# Designing an antibody against a hemerythrin-like protein

The target was a hemerythrin-like domain-containing protein from Sinorhizobium: MTRQQRAVVWAKPAKEVARRLHPHFVREEEFALPPLSLLGALATGKLAPGMTDVLALTDRLEAELSGMLGEHKEIVAALGDLVAAVKAENMPKYTVFAQKLVLHARTEEEVLYPAAILVGHYVKRVLGR

The starting antibody Fv, numbered sequentially along each chain, was: VH: QVQLQESGAEVMKPGASVKISCKATGYTSSDDSAEWMKQRPGGGLEYIGEIVRIFDLEYYNEKFKGKATFTADTSSNTAYMQLSSLTSEDSAVYYCARRFGARTYWGQGTTLTVSS VL: DIELTQSPATLSVTPGDSVSLSCRASQSVDYELHWYQQKSHEPPRLLIKYADILESGIPSRFSGSGSGTDFTLSINSVETEDFGMYFCGQSKKHPKTFGGGTKLEIK

Predicted starting complex, target first:
């Protein structure tokens, strides 16, 4: 098997992971990053009226949470295909990459999305009506 | 404050090639993504495609396959689009759009005129 | 390709009027429909993303609604700087596509 033929074996699964990951990151950055960016100020008790600007994003994130979790399952499945392909080629750094992405997805599900939604609820209570 | 600067207007002969640049300034992230659009006189927008350098992804609208080629230079924060085998049908304003954080920015547009 | 049909093609209004612009998709784009404003000799500017989320820095007189195939951009009390072209664009499926535009002009 030539070097070029071996590269093709895992290139397709890697591209599939990337294709799923990019639109997921775009949505995550648009909905979750702005509310999460408030954590520093909120943790020190600082409040500003402009913080209510995140409420549209946190409301959308809460409404679409099941969709975001579904995208994680699809990404994890595609990572499984990548791991299987790179294991056949003995390329362990891509296995480590896949493991880190699975951990990132779990952290998003268990910590980051709940935190962003909580920021929205808190801002709503202290600055909203 | 993020700004996108496209390369200046071009007047080209049929059959030539042109490379349009889209440089970002005023940001701290290195995503290197860019989307490209074409707008002919009369106002309609057409999506050409996108490049996402960090994922080694390129998408070309079927209408522009073989016409457009995307590249990006991470060190200079510049995305490029090359248009080949120019015809009068390629005369248009070309926009790049790039996303940084939760916001999308548009370049000022590059006017391309292809005339004999 | 997903076709976006905008109506009307032209709206002639007096400043202070409220208006609604329609965008219809040939198939569902869920909420992945975005609204842009373009003034003469300027690039498009994003107004509304994901059907109803106002972009940062856009005046609150702009709002969006709809999901699936039928979407509306509303401008409450049109101001003189609002005249220009309005496009919808979808990001649900490649190729991303745009509507033909609605021209908002002074009566």
């Amino acid at each position: 098997m030539t070097r070029q033929q071996r590269a093709v074996v895992w290139a397709k699964p890697a591209k599939e992971v990337a294709r799923r990951l990019h639109p997921h990151f775009v949505r995550e950055e648009e909905f979750a990053l702005p509310p999460l960016s408030l954590l520093g100020a909120l943790a020190t008790g600082k409040l500003a009226p402009g913080m209510t600007d995140v409420l549209a994003l946190t409301d959308r994130l809460e409404a679409e949470l099941s969709g975001m979790l579904g995208e994680h399952k699809e990404i994890v499945a595609a990572l499984g295909d990548l791991v299987a392909a790179v294991k056949a080629e003995n390329m362990p750094k891509y296995t480590v990459f896949a493991q880190k992405l699975v951990l990132h997805a779990r952290t998003e599900e268990e910590v980051l999305y709940p935190a962003a939604i909580l920021v929205g609820h808190y801002v709503k209570r202290v600055l909203g009506r | 404050q993020v700004q996108l600067q496209e390369s200046g207007a071009e007047v080209m002969k049929p059959g030539a090639s042109v490379k349009i640049s889209c440089k970002a300034t005023g940001y701290t992230s290195s995503d290197d993504s860019a989307e490209w659009m074409k707008q002919r006189p009369g106002g309609g927008l057409e999506y050409i495609g996108e490049i996402v350098r960090i994922f080694d992804l390129e998408y070309y609208n079927e209408k522009f396959k073989g016409k457009a080629t995307f590249t990006a230079d991470t060190s200079s924060n510049t995305a490029y689009m090359q248009l080949s085998s120019l015809t009068s049908e390629d005369s248009a304003v070309y926009y790049c759009a790039r996303r940084f954080g939760a916001r999308t920015y548009w370049g000022q547009g590059t006017t391309l005129t292809v005339s004999s | 390709d997903i076709e976006l049909t905008q109506s009307p093609a032209t709206l002639s209004v007096t400043p202070g009027d409220s208006v609604s612009l329609s965008c219809r998709a040939s198939q569902s784009v869920d909420y992945e429909l975005h609204w842009y404003q373009q003034k003469s000799h300027e690039p498009p500017r994003l107004l509304i993303k994901y059907a109803d989320i106002l972009e940062s820095g856009i005046p609150s007189r702009f709002s969006g609604s709809g999901s699936g195939t039928d979407f509306t951009l509303s401008i409450n009390s049109v101001e003189t700087e609002d005249f220009g072209m309005y496009f919808c664009g979808q990001s649900k499926k490649h190729p991303k596509t745009f509507g033909g535009g609605t021209k908002l002009e002074i009566k």

Nobody measured binding here, and every structure and outcome came from computation.

## The heavy-chain CDR3 loop

Round one was heavy-chain A102R, and relative to the start, it made the antibody a better predicted binder. The alanine had only grazed target E29, E30 and P34. Arginine lay against all three, hydrogen-bonded to the backbones of both glutamates and formed a salt bridge with E30, although light-chain I53 lost touch with target R60. A long, positive side chain seemed to suit this acidic stretch of helix, and the variant became the running best.

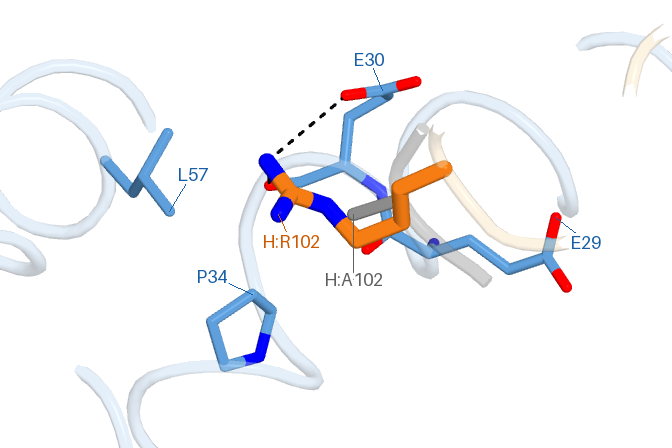
Heavy-chain A102R with target E29, E30, P34 and L57, showing the old side chain in gray, the new one in orange and the target's residues in blue. These views use one predicted model apiece and draw its polar contacts as dashes; the discussion ignores those that don't recur across predictions.

Round two paired heavy-chain T28N and G101D. Basically, the pair pushed predicted binding upward, and both swaps were kept. Position 28, in CDR1, had no lasting contact with the target before or after. G101 had brushed target E29, while the aspartate held on to nothing, and heavy-chain R102 lost its new hydrogen bonds and salt bridge. The contacts did not explain this gain.

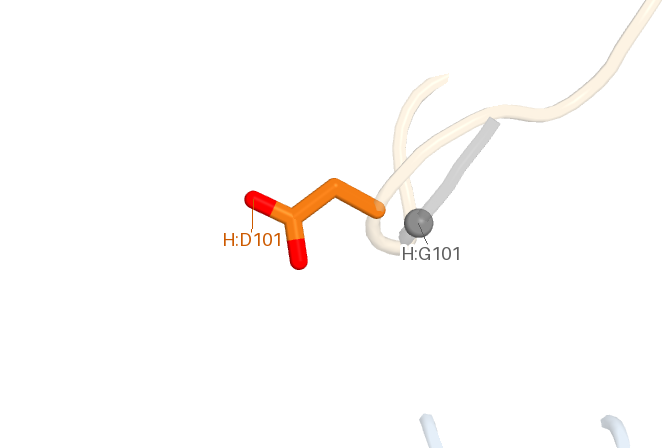
Heavy-chain G101D, with no target residue near enough to draw.

## The CDR2 loops of both chains

Round three combined heavy-chain L57Q with light-chain Y50S. Taken as a whole, this variant was expected to bind far less tightly than the running best, and it was dropped. L57 had only skimmed target K15, A18, R19 and H22. Y50 had done more, resting against target R27 and F31 and making a backbone hydrogen bond with R60. The variant could not be placed reliably, so there were no new contacts to read. Losing the broad tyrosine ring was a plausible cause, but the two swaps were not separated.

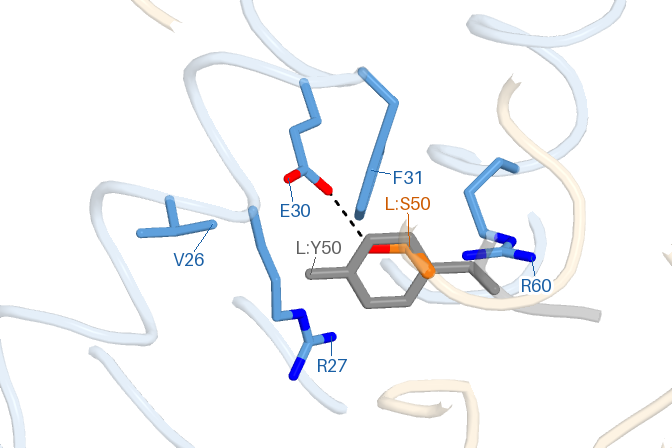
Light-chain Y50S with target V26, R27, E30, F31 and R60.

Round four changed three neighbours: light-chain Y50Q, A51S and D52F. Against the running best, the variant lost heavily on predicted affinity. All three original residues had met target R60: Y50 through the backbone hydrogen bond, A51 glancingly and D52 through a salt bridge. No trustworthy complex emerged. Removing both the tyrosine ring and the negative charge may have left this loop a poor match for the arginine and its surroundings.

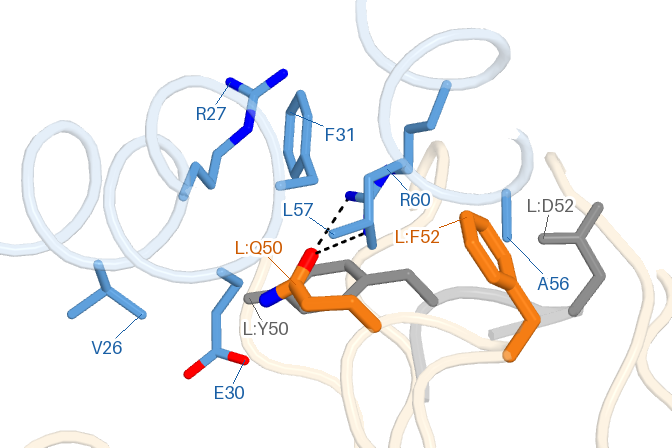
Light-chain Y50Q and D52F with target V26, R27, E30, F31, A56, L57 and R60.

Round five brought heavy-chain F55W and light-chain D52N. Relative to the running best, they made a better modelled binder, and both were carried forward. In the preceding design, F55 had leaned on target A18, L21 and H22. The larger tryptophan kept those contacts and also reached F25, plausibly covering this largely nonpolar helix face more fully. Next door, heavy-chain D56 picked up a backbone hydrogen bond and a salt bridge with target K15. The light-chain swap traded its salt bridge to target R60 for a hydrogen bond. Either swap, or both, could have supplied the gain.

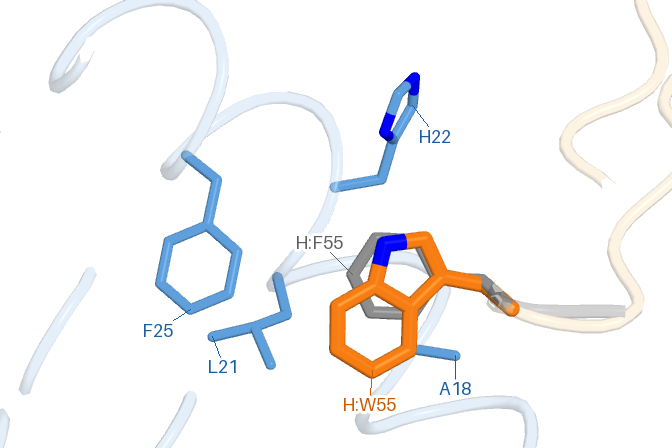
Heavy-chain F55W with target A18, L21, H22 and F25.

## Around target E29 and E30

Round six tried heavy-chain L57I and R99W. In short, they pushed computed binding sharply downward and were set aside. L57 had sat against target A18, while R99 had lain along target V26 and formed salt bridges with E29 and E30. The variant's position on the target was uncertain. Exchanging a charge for a neutral ring was the more drastic change, though this round alone could not assign blame.

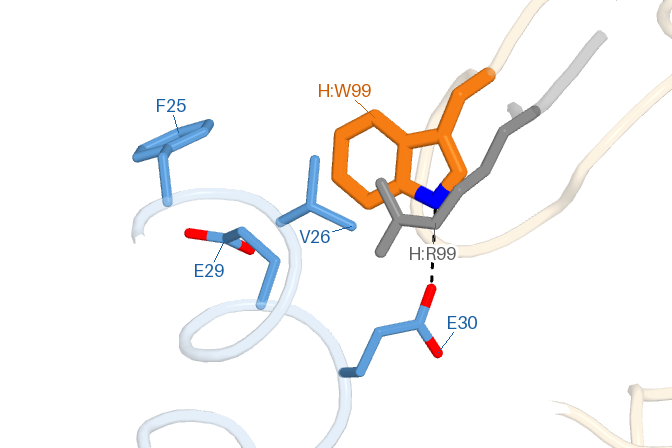
Heavy-chain R99W with target F25, V26, E29 and E30.

Round seven put heavy-chain R99W together with D101K. On the prediction, this variant might well have bound less tightly than the running best, which stayed in place. Tryptophan lay against target V26, E29 and E30 and hydrogen-bonded to E30, but it could not make the arginine's salt bridges. K101 just reached target E29, and heavy-chain R102 regained its backbone hydrogen bonds and its salt bridge to target E30. Those additions apparently did not make up the difference.

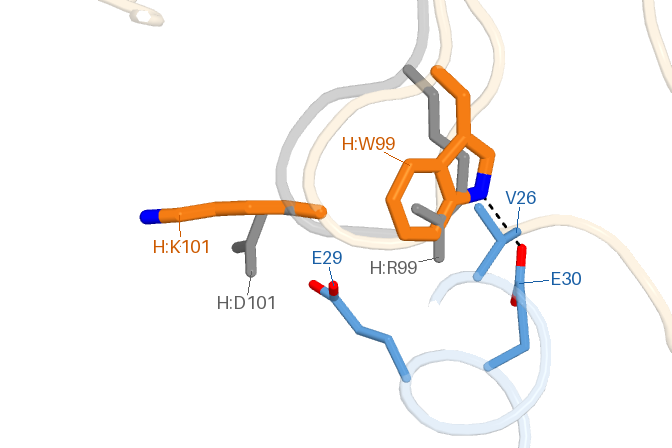
Heavy-chain R99W and D101K with target V26, E29 and E30.

Round eight tested heavy-chain R99W by itself. Against the running best, it lost on predicted affinity by a wide margin. No dependable placement was found, but this time the damage belonged to a single swap. The likely reason was that target E29 and E30 needed a positive partner at this spot. The milder loss in round seven suggested that a lysine nearby could partly compensate.

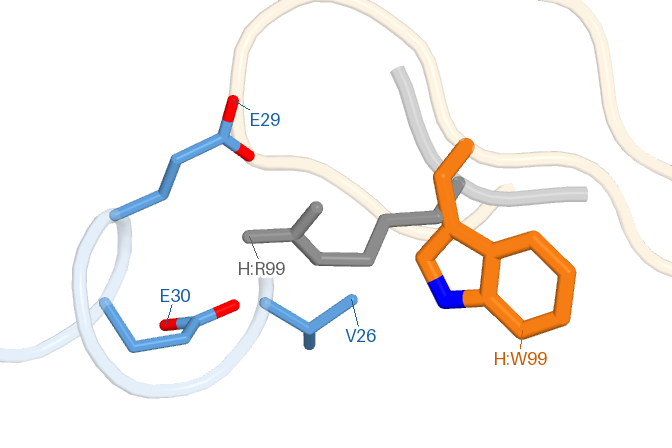
Heavy-chain R99W overlaid on the earlier design's pose, with target V26, E29 and E30.

Round nine joined heavy-chain R99L and R102A to light-chain Y50D. Relative to the running best, these made a much poorer predicted binder, one whose contacts could not be resolved. Both arginines facing target E29 and E30 were gone, and a small acid replaced the ring beside target R27 and F31. Any of these could have hurt.

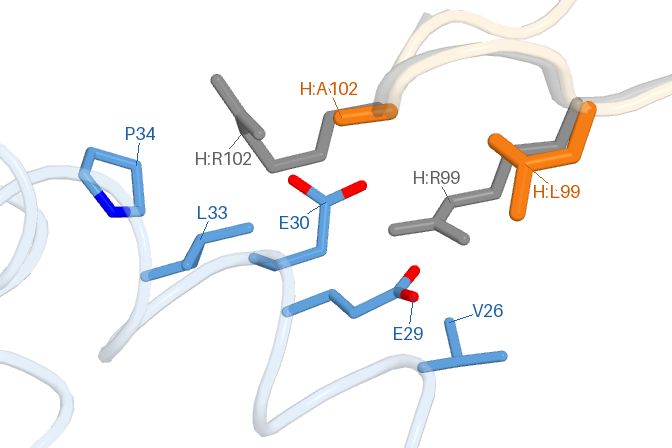
Heavy-chain R99L and R102A overlaid on the earlier design's pose, with target V26, E29, E30, L33 and P34.

## The light-chain loops and heavy-chain CDR3

Round ten combined heavy-chain R102A with light-chain D30G and N52D. Essentially, the trio drove modelled binding far down. Where R102 had pressed against target E29, E30 and P34, alanine hardly reached the glutamates. Light-chain position 30 made no stable contact either way, and light-chain I53 shifted from target A56 to F31. D52 restored the salt bridge to target R60, so recovering a charge pair was no guarantee of a better design.

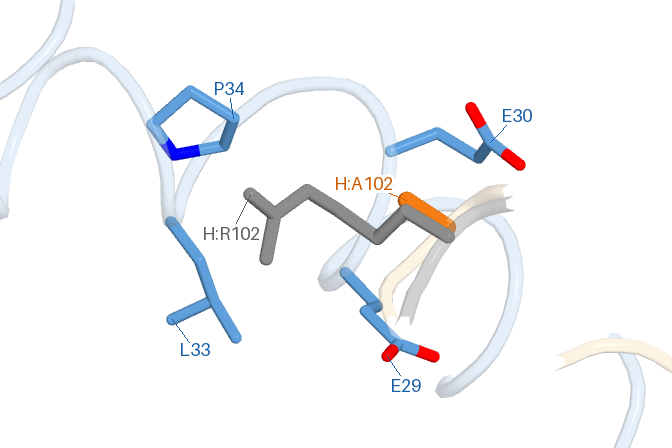
Heavy-chain R102A with target E29, E30, L33 and P34.

Round eleven tried heavy-chain V52T and light-chain Y31E. Taken together, they gave a variant predicted to bind much less tightly than the running best. Threonine met target H22 as valine had. Y31 had rested against target R60 and E64, and the glutamate kept the R60 contact but brought its negative charge close to E64. Light-chain E32 also lost its salt bridge to target R27. Repulsion was a reasonable explanation, though the threonine could not be cleared.

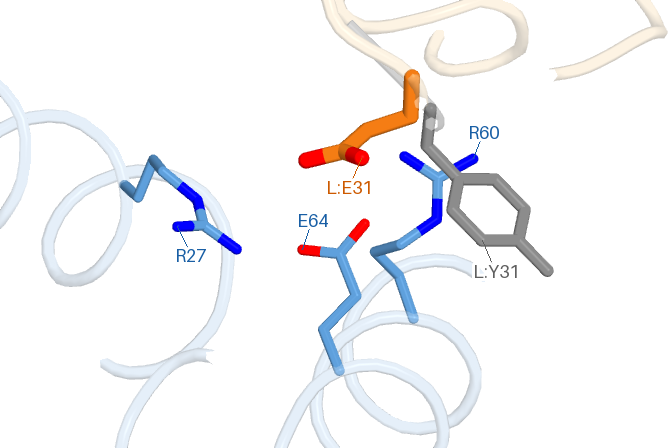
Light-chain Y31E with target R27, R60 and E64.

Round twelve combined heavy-chain R102A with light-chain N52T and I53V. Against the running best, the variant lost badly on computed affinity, and it settled into no convincing arrangement. The swaps removed the arginine beside target E29 and E30, replaced a hydrogen-bond partner of target R60 and shortened the side chain lying on target A56 and L57. Every variant carrying R102A had fared poorly, in keeping with round one, though each had other swaps too.

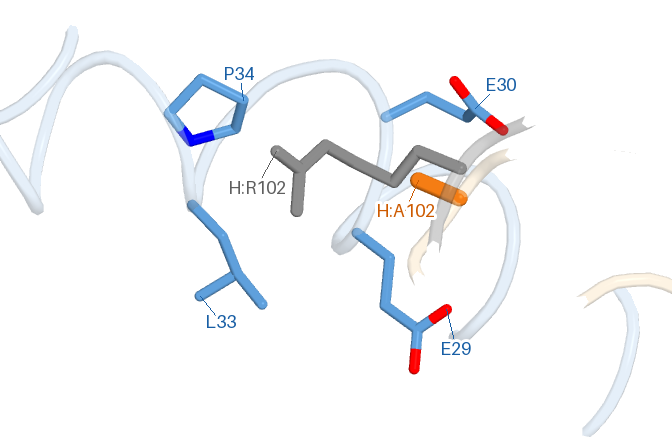
Heavy-chain R102A beside target E29, E30, L33 and P34.

Round thirteen paired heavy-chain R99W with light-chain L54R. Relative to the running best, the pair made a far poorer binder in the prediction. L54 had made no consistent target contact, and the new complex was too uncertain to interpret. An arginine added on the light chain evidently did not replace the one facing target E29 and E30.

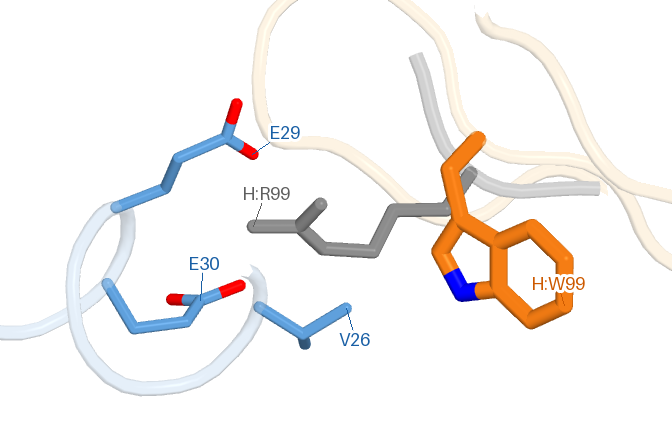
Heavy-chain R99W superimposed on the earlier design's pose, beside target V26, E29 and E30.

## Around target R19 and H22

Round fourteen brought heavy-chain L57I and Y59W with light-chain A51T. Basically, they pushed predicted binding upward, and all three were kept. Where leucine had met target A18, isoleucine spanned K15, A18 and R19. Y59 had lacked a lasting contact, whereas tryptophan lay against target R19 and H22, and heavy-chain E50 gained a hydrogen bond to that histidine. Light-chain position 51 still only grazed target R60, and light-chain Y50 lost its backbone hydrogen bond there. Broader coverage of the helix seemed the likeliest benefit, although no swap was tested alone.

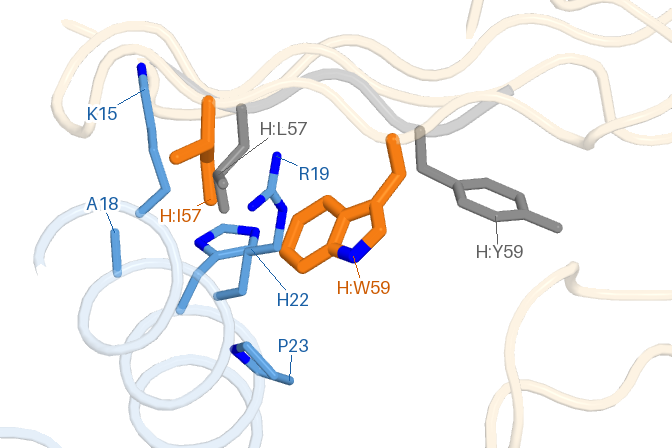
Heavy-chain L57I and Y59W with target K15, A18, R19, H22 and P23.

## The whole interface

That design was the best overall, predicted to bind far better than the start. It carried heavy-chain T28N, F55W, L57I, Y59W, G101D and A102R, plus light-chain A51T and D52N.

Its sequence was: VH: QVQLQESGAEVMKPGASVKISCKATGYNSSDDSAEWMKQRPGGGLEYIGEIVRIWDIEWYNEKFKGKATFTADTSSNTAYMQLSSLTSEDSAVYYCARRFDRRTYWGQGTTLTVSS VL: DIELTQSPATLSVTPGDSVSLSCRASQSVDYELHWYQQKSHEPPRLLIKYTNILESGIPSRFSGSGSGTDFTLSINSVETEDFGMYFCGQSKKHPKTFGGGTKLEIK

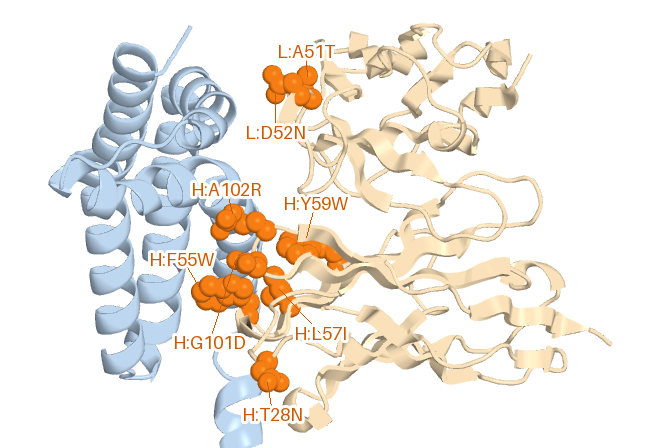
The final complex, with the target in pale blue, the binder in pale orange and side chains changed from the start as orange spheres.

So what did this target want? Most clearly, the predictions favored arginines at heavy-chain 99 and 102, facing target E29 and E30, each supported by a single-swap round. On evidence from combined swaps, they favored large, mostly nonpolar side chains along the target helix from K15 to F25: tryptophan at heavy-chain 55 and 59 and isoleucine at 57, with heavy-chain D56 pairing with target K15. They also favored keeping tyrosines at light-chain 31 and 50, against target R27 and F31, and isoleucine at light-chain 53, against target A56 and L57. They argued against neutral replacements for either arginine and, less directly, against trading light-chain Y50 for a smaller polar residue or placing an acid beside target E64.